# Substitutions in a minibinder against a Moorena calcium-binding protein

The surface covered by this binder is a patch of β-strands and bordering loops on a calcium-binding protein from an unclassified Moorena. Aliphatic and aromatic side chains lie there alongside serines, threonines and asparagines. The binder, 88 residues long, met the patch mainly with its own strands.

Target sequence, possibly one domain of the protein: MSRNDTIVGVNPSSNNPGINEIDSLTGGAGADTFVIGNSNNPYYVGGGGPAGLNDYALITDFQSGTDKIQLKQGINYTFGSNFIALDSASGQDIIAIVSPGYDQGDLIFV

Starting binder: LPPEFNKNGRAEVVRGNITLLLIIIKQGDKKYLLVIMIDNGKLASLIFLKEGKKATLLSKVKNDFDRKAKELSIEVLREMGYEVREAQ

Computed backbone of the complex, before any changes:
């Protein structure tokens, strides 16, 4: 098992990666990168529901200061203490739930 | 009447202008309770480890808005019959 994993729950080649998906992602030990978007697309967007909760990644073992979360650069986010959401004209769309929490220094924008 | 989960493991609880969305999530052998508080368009989230009717708070609470969500979540979960515990 890799000690420093890159963890992706979606097919990054699809038109809307992660739409209508609810993925539980775990990294275990080591310095892991949870990929919640790439340079082309945010993931877990467009499934709708209250607060966008028809699609998201759940990260239950996040190690702030050690692990990273990869996000698409250049779009508008809301960074809650335990979630990441995309802002849109129609409201906020949660794309990730991060437990026990994260700090903004844990984020990688690509 | 106490709030209850529907057949899809989701519950919605309204307290004045505040909505709590509660969702049972399975991950392997473990179950979690995700709680999203919507208060005048502002969101907070909490996650609890679910062990039958025991719920252990896993989320860090960093500010007063998150604390409001925690306190209300605990109240609602207890109304639903959960024994709620805080880690720490």
């Amino acid at each position: 098992m890799s000690r420093n994993d890159t963890i992706v729950g979606v097919n990054p080649s699809s038109n809307n990666p992660g739409i209508n998906e609810i993925d539980s992602l775990t990294g275990g030990a080591g310095a892991d990168t949870f990929v919640i978007g790439n340079s082309n697309n945010p993931y877990y967007v467009g499934g709708g529901g209250p607060a966008g909760l028809n699609d998201y990644a759940l990260i239950t073992d996040f190690q702030s200061g050690t692990d990273k979360i990869q996000l698409k650069q250049g779009i508008n986010y809301t960074f809650g203490s335990n979630f990441i959401a995309l802002d849109s004209a129609s409201g906020q769309d949660i794309i990730a739930i991060v437990s026990p929490g994260y700090d903004q220094g844990d984020l990688i924008f690509v | 009447l106490p709030p209850e989960f529907n057949k899809n493991g989701r519950a919605e609880v309204v307290r004045g202008n505040i909505t709590l969305l509660l969702i049972i999530i399975k991950q392997g052998d473990k179950k979690y309770l995700l709680v999203i508080m919507i208060d005048n368009g502002k969101l907070a989230s909490l996650i609890f480890l679910k062990e039958g009717k025991k719920a252990t708070l896993l989320s860090k609470v960093k500010n007063d808005f998150d604390r409001k969500a925690k306190e209300l979540s605990i109240e609602v979960l207890r109304e639903m019959g959960y024994e709620v515990r805080e880690a720490q």

All structures and effects on binding described here came from a structure prediction model, and none from an experiment. Each trial was made from, and compared with, the best design so far, called the parent sequence. Substituted residues always belong to the binder, and their contact partners to the target.

## Trial 1: Leu43His/Ala44Leu

Leu43, on the binder's fourth strand, lay against the target's Ala51, Phe83, Gln92 and Ile94, while Ala44 only grazed Phe83. The variant ranked lower and could not be placed reliably on the target. A polar histidine may suit that largely hydrophobic cluster poorly, although the larger residue at 44 could share the blame.

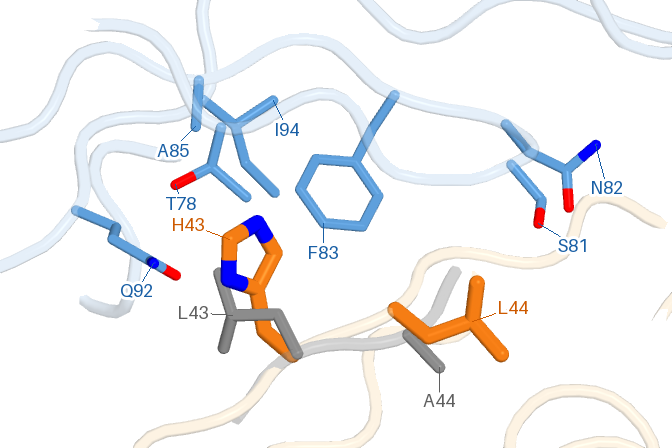
Leu43His/Ala44Leu laid onto the parent's pose, with old side chains gray, new ones orange and target residues, including Phe83, Gln92 and Ile94, blue. In every panel, a dashed line is a polar contact in that particular model; the description keeps to bonds found in a majority of the models.

## Trial 2: Leu43Thr

The same leucine, with its contacts around Phe83 and Ile94, was replaced on its own. Threonine was predicted to impair binding. No dependable complex emerged, but a shorter, partly polar side chain would probably cover less of that nonpolar surface.

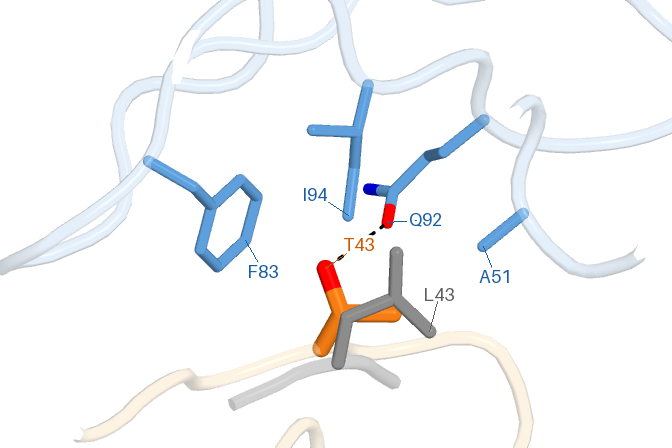
Leu43Thr beside the target's Ala51, Phe83, Gln92 and Ile94.

## Trial 3: Ser45Trp

Ser45, also on the fourth strand, formed a hydrogen bond with the backbone of Asn82. The tryptophan variant was a poorer predicted binder, and its placement was uncertain. There may be too little room between the two proteins here for an indole ring.

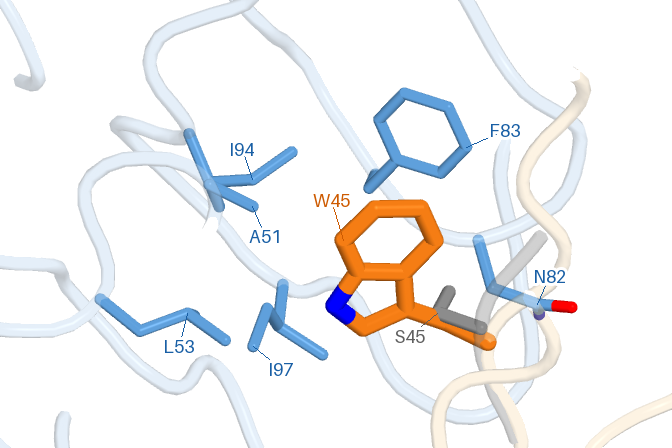
Ser45Trp with the target's Asn82, Phe83, Ile94 and Ile97.

## Trial 4: Arg10Ile/Leu34Gln

Arg10, on the first strand, donated a hydrogen bond to the backbone of Leu53, and Leu34, on the third, rested against Ile97. The pair ranked lower, with no well-defined binding mode. Isoleucine cannot make arginine's bond, and glutamine brings an amide to a nonpolar contact, so either could have been responsible.

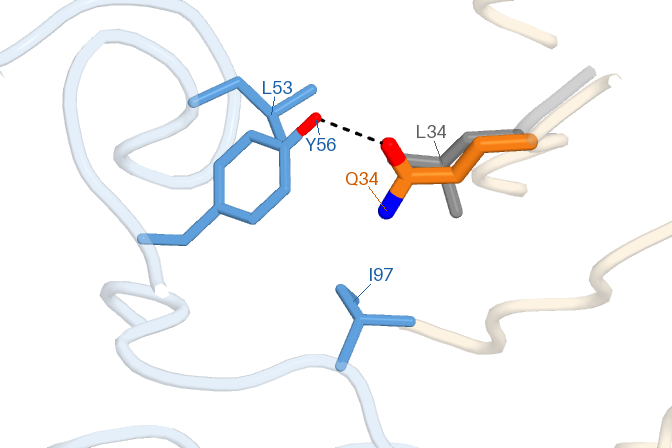
Leu34Gln near the target's Leu53, Tyr56 and Ile97.

## Trial 5: Ser59Asn/Lys62Ile

In a binder loop, Ser59 brushed Asn82 and Pro100, while Lys62 touched Ser81, bonded to the backbone of Tyr102 and formed a salt bridge with Asp103. Predicted binding was essentially unchanged, and the parent sequence was retained. Asn59 sat more closely against its two neighbours, and the binder's Ser45 gained hydrogen bonds to Asn82, but Ile62 kept only the Ser81 contact. Gains and losses may have cancelled.

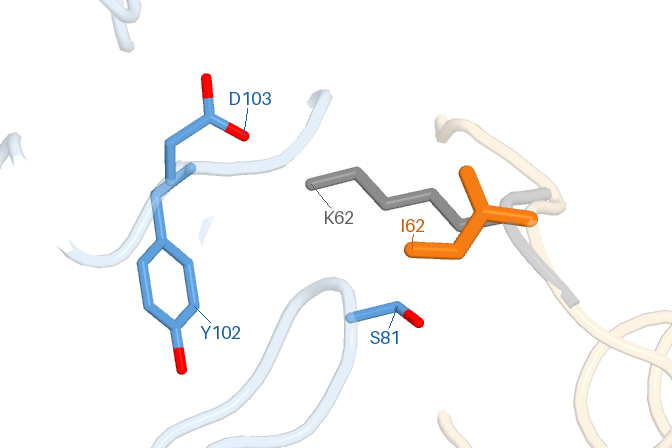
Lys62Ile with the target's Ser81, Tyr102 and Asp103.

## Trial 6: Ile36Val

Ile36, on the third strand, contacted Leu53 and Ile94. The valine variant was a far better predicted binder and became the parent sequence. Val36 kept both partners, the binder's Leu34 reached Tyr56, and the backbones of its Ser45 and Lys60 gained hydrogen bonds to Asn82. Trimming one carbon probably let the sheet settle more snugly, which would explain new contacts away from the substitution.

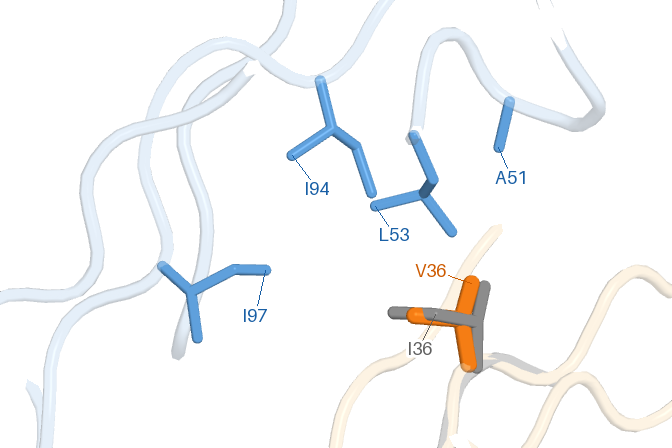
Ile36Val among the target's Ala51, Leu53, Ile94 and Ile97.

## Trial 7: Ile23Gln

Ile23, on the second strand, leaned on Leu53. Glutamine was predicted to improve binding and was carried forward. Its amide made hydrogen bonds to the backbone of Leu53 and to Tyr56, and the binder's Leu43 picked up contact with Gln92. The target offers polar groups beside its hydrophobic side chains here, and glutamine apparently used partners that isoleucine could not.

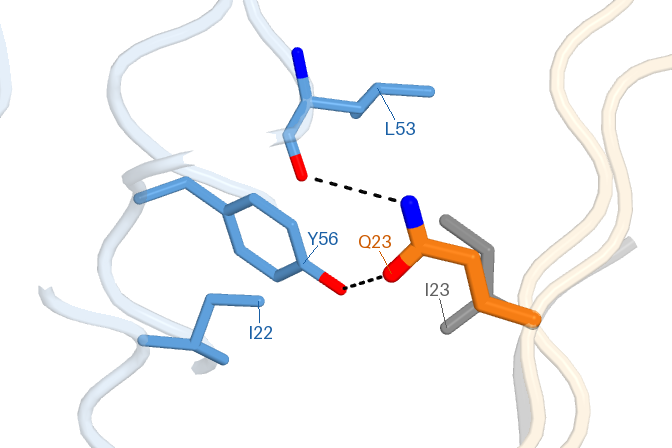
Ile23Gln beside the target's Ile22, Leu53 and Tyr56.

## Trial 8: Tyr32Asp

Tyr32, on the third strand, lay against Thr60. The aspartate variant ranked about level with the parent sequence and was not kept. Asp32 touched the target's Leu58 instead. On the binder, Gln23 lost its bond to Leu53, Gln27 its bond to Thr60, and Ile47 its contact with Ser99. The contacts do not explain why these losses cost so little.

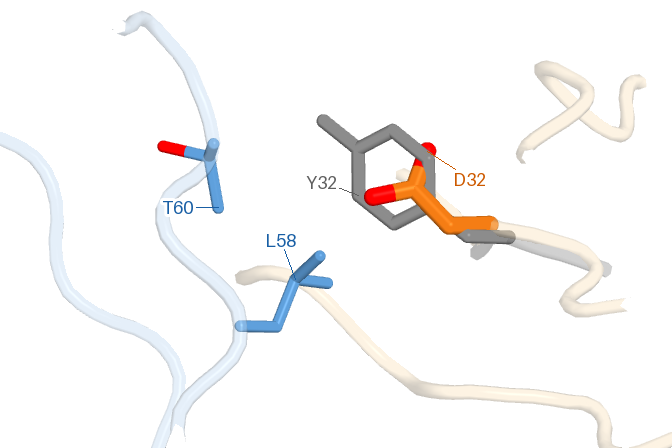
Tyr32Asp with the target's Leu58 and Thr60.

## Trial 9: Ser45Asn/Lys62Val

Ser45 now sat against Phe83, and Lys62 still engaged Ser81, Tyr102 and Asp103. This variant ranked far lower. Asn45 kept the Phe83 contact and hydrogen-bonded to Asn82, as did the binder's Ser59, but its Lys60 lost the backbone bond to that residue. Val62 merely skimmed Ser81. Because losing the salt bridge had been tolerated in trial 5, crowding by Asn45 is a plausible contributor, though it was not isolated.

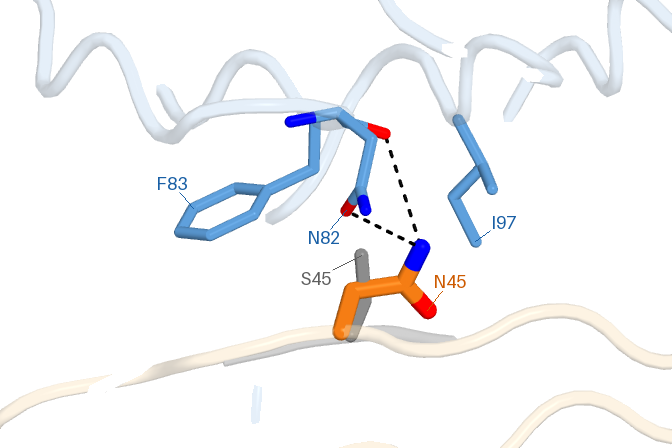
Ser45Asn near the target's Asn82, Phe83 and Ile97.

## Trial 10: Leu43Ile/Leu58Tyr

Leu43 spanned Ala51, Phe83, Gln92 and Ile94, whereas the binder's Leu58, in a loop, hardly reached Ser99 and Pro100. Together the substitutions were predicted to impair binding. Ile43 lost Ala51 and Ile94, Tyr58 remained peripheral, and the binder's Gln23 lost its bond to Leu53. Isoleucine branches closer to the backbone, which may limit its reach, but an effect of the tyrosine cannot be excluded.

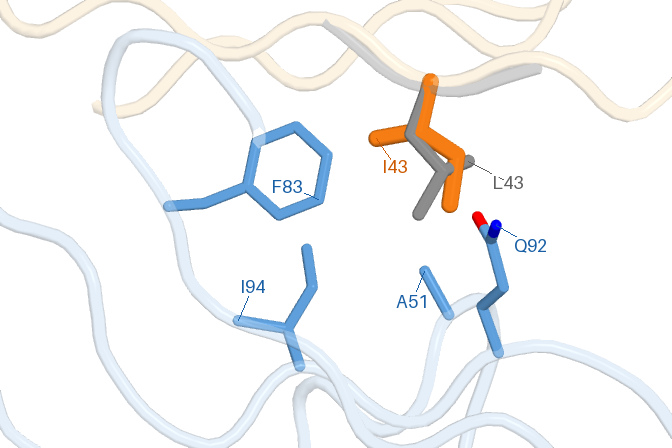
Leu43Ile among the target's Ala51, Phe83, Gln92 and Ile94.

## Trial 11: Arg10Leu/Gln23Tyr

Both original residues hydrogen-bonded to the backbone of Leu53, with Arg10 also bonding to Asn54 and Gln23 to Tyr56. The result was a far poorer predicted binder. Leu10 made no consistent contact, Tyr23 simply rested on Leu53, and the binder's Leu21 lost touch with that residue. Dismantling the polar network was the likely cause, with each substitution's share unknown.

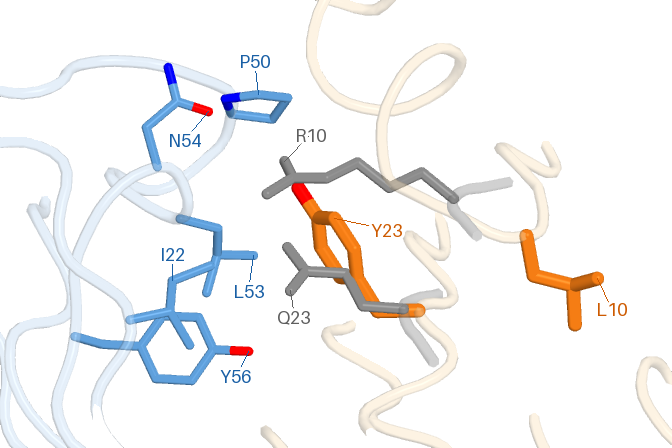
Arg10Leu/Gln23Tyr with the target's Pro50, Leu53, Asn54 and Tyr56.

## Trial 12: Tyr32Gln/Asp66Leu

Tyr32 contacted Thr60, and Asp66, on the first helix, hydrogen-bonded to Ser81. The variant ranked far lower and had no trustworthy docked arrangement. Since position 32 had tolerated aspartate, suspicion falls more on Leu66, whose side chain cannot bond to serine, but neither change was tested alone.

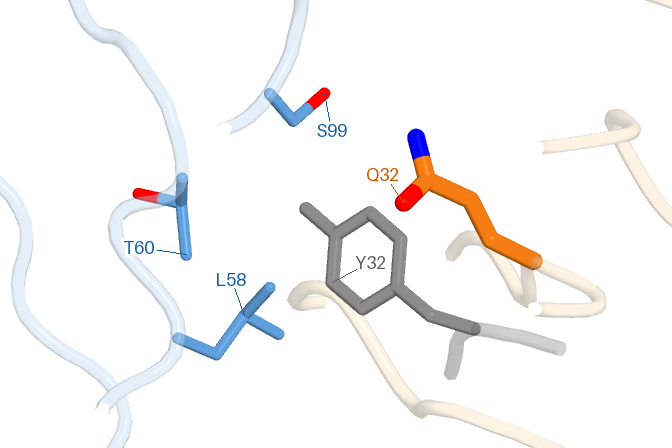
Tyr32Gln near the target's Leu58, Thr60 and Ser99.

## Trial 13: Leu43Ile/Ser45Ala

These fourth-strand residues shared Phe83, with Leu43 also reaching Ala51, Gln92 and Ile94. Predicted binding stayed about the same, so the parent sequence stood. Ile43 again gave up Ala51 and Ile94, while Ala45 touched Phe83 and bonded through its backbone to Asn82. Alanine may have offset a cost of isoleucine, or both may have been nearly neutral.

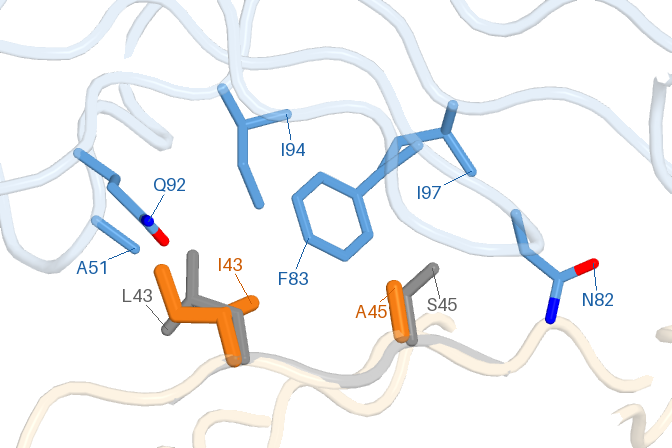
Leu43Ile/Ser45Ala beside the target's Ala51, Asn82, Phe83, Gln92 and Ile94.

## Trial 14: Ala44Ile/Lys62Arg

Ala44 had only a glancing contact with Phe83, and Lys62 met Ser81, Tyr102 and Asp103. The pair was predicted to impair binding severely. Arg62 preserved the hydrogen bond and salt bridge but left Ser81, and Ile44 made only marginal contacts. Elsewhere on the binder, Gln23 lost its bond to Leu53 and Gln27 its packing against Thr60. The added bulk may have shifted the sheet.

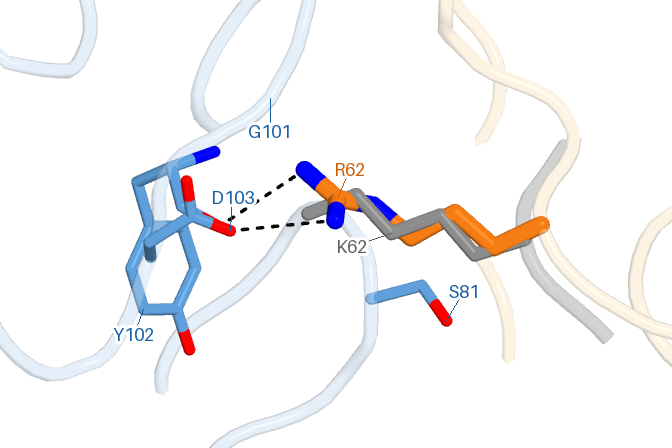
Lys62Arg with the target's Ser81, Gly101, Tyr102 and Asp103.

## Trial 15: Lys26Gln

Lys26, on the second strand, lay just within reach of Ser24. Glutamine left the ranking much as it was and was not adopted. Its contact was equally faint, suggesting that this side chain matters little to the interface, although the binder's Ile47 lost contact with Ser99.

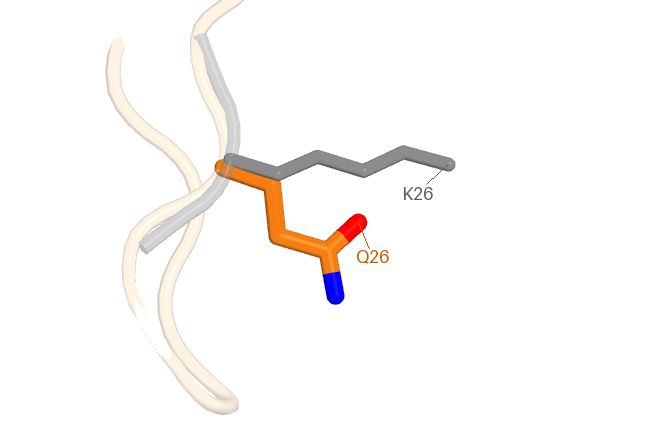
Lys26Gln, with no target residue near enough to be drawn.

## Trial 16: Gly41Thr/Lys60Phe

Gly41, in a loop, grazed Gln92. Lys60 lay against Pro100 and used its backbone to bond with Asn82 and the backbone of Pro100. The variant was a far poorer predicted binder, with no reliable position on the target. Threonine may have strained a turn that needed glycine's flexibility, or the phenyl ring may have disturbed the loop at 60.

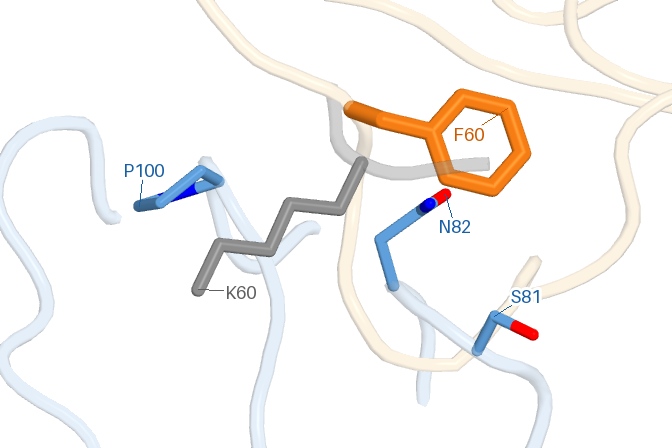
Lys60Phe laid onto the parent's pose, near the target's Ser81, Asn82 and Pro100.

## Trial 17: Ser45Ala/Asn63His

Ser45 contacted Phe83, while the loop residue Asn63 scarcely met Ser81. This variant ranked higher, and both substitutions entered the parent sequence. Ala45 retained Phe83 and made a backbone hydrogen bond to Asn82. His63 stayed at the margin, and the binder's Lys62 lost its contact with Ser81. A small nonpolar residue plausibly suits the space beside Phe83, consistent with trial 13, but the credit cannot be assigned to alanine alone.

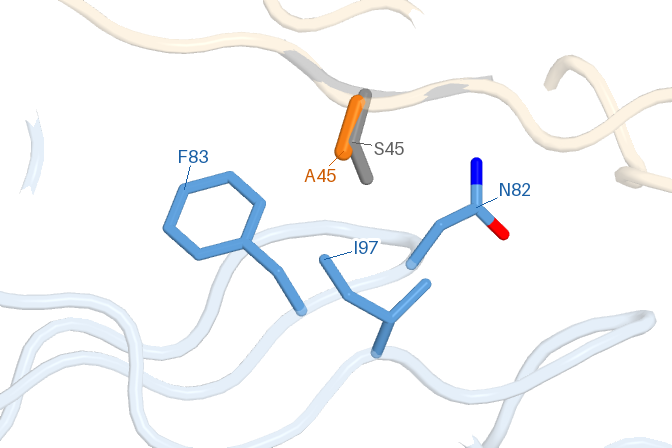
Ser45Ala beside the target's Asn82, Phe83 and Ile97.

## Trial 18: Lys26Tyr/Lys60Arg

Lys26 brushed Ser24, and Lys60 touched Pro100 and made backbone bonds to it and Asn82. There was no appreciable change in predicted binding, and neither substitution was kept. Tyr26 remained peripheral. Arg60 preserved the lysine's interactions, adding contact with Gly101 and a salt bridge to Asp103. Charge pairs at an interface's edge compete with water, which may be why this one brought no evident gain.

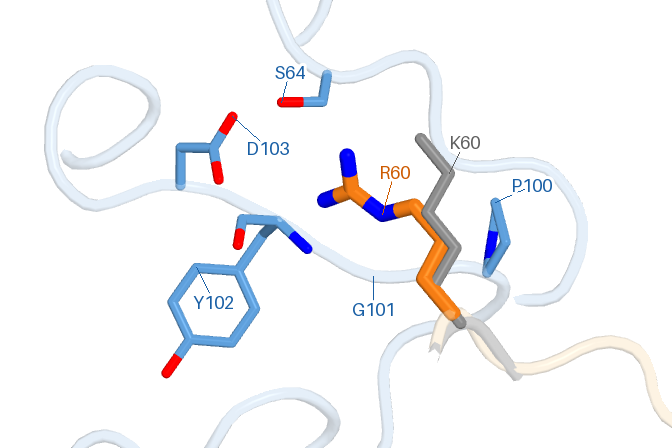
Lys60Arg with the target's Pro100, Gly101, Tyr102 and Asp103.

## Trial 19: Leu34Val/Ile47Val

Leu34 lay against Tyr56 and Ile97, and Ile47, on the fourth strand, against the target's Leu58 and Ser99. The two valines were predicted to improve binding and were kept. Val34 exchanged its partners for the target's Leu58, while Val47 held the same ones as before. Elsewhere, the binder's Ile25 reached Ile22, its Ala45 reached Ile97, and its Lys26 backbone bonded to Ser24, although its Arg10 lost the bond to Leu53. As in trial 6, smaller side chains probably allowed a closer fit, though their separate contributions are unknown.

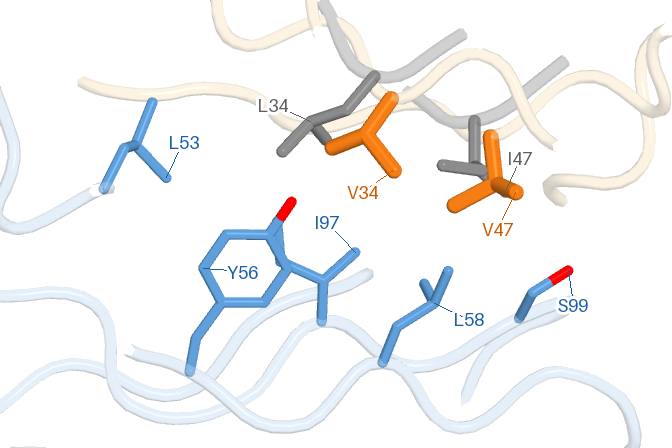
Leu34Val/Ile47Val among the target's Tyr56, Leu58, Ile97 and Ser99.

## What this target wants from a binder

The best design carried Ile23Gln/Leu34Val/Ile36Val/Ser45Ala/Ile47Val/Asn63His. It ranked far higher than the starting binder, and its interface was predicted with confidence.

Final sequence: LPPEFNKNGRAEVVRGNITLLLQIIKQGDKKYLVVVMIDNGKLAALVFLKEGKKATLLSKVKHDFDRKAKELSIEVLREMGYEVREAQ

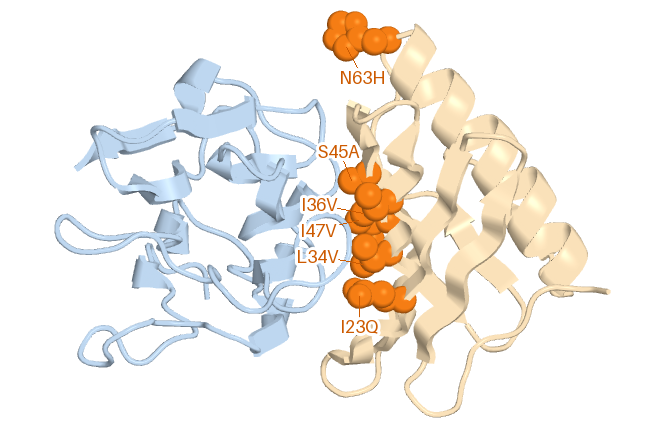
The final complex, with the target pale blue, the binder pale orange and side chains that differ from the start as orange spheres.

The predictions favor compact nonpolar side chains over the target's Leu53, Leu58, Phe83, Ile94 and Ile97. Valine at binder position 36 has the clearest support, while valines at 34 and 47 and alanine at 45 were favored within paired substitutions. Smaller is not preferred everywhere, since at 43 leucine reached across Ala51, Phe83, Gln92 and Ile94, and threonine ranked lower.

Around that core, the predictions favor hydrogen bonding, most clearly from glutamine at binder position 23 to the target's Tyr56 and Leu53 backbone. In the final model, the binder's Arg10 also bonded to Asn54, its Gln27 to Ser24 and Thr60, and its Asp66 to Ser81. The binder's backbone at 26, 45 and 60 supplied further links to the target's Ser24, Asn82 and Pro100.

The predictions argue against bulk at 45, polar residues at 43, and removing the hydrogen bonds at 10 and 23 together. Paired substitutions also suggest caution about enlarging 41 or 44, or placing hydrophobic residues at 60 or 66. Changing the side chain at 26 or adding a salt bridge to the target's Asp103 made little difference to predicted binding.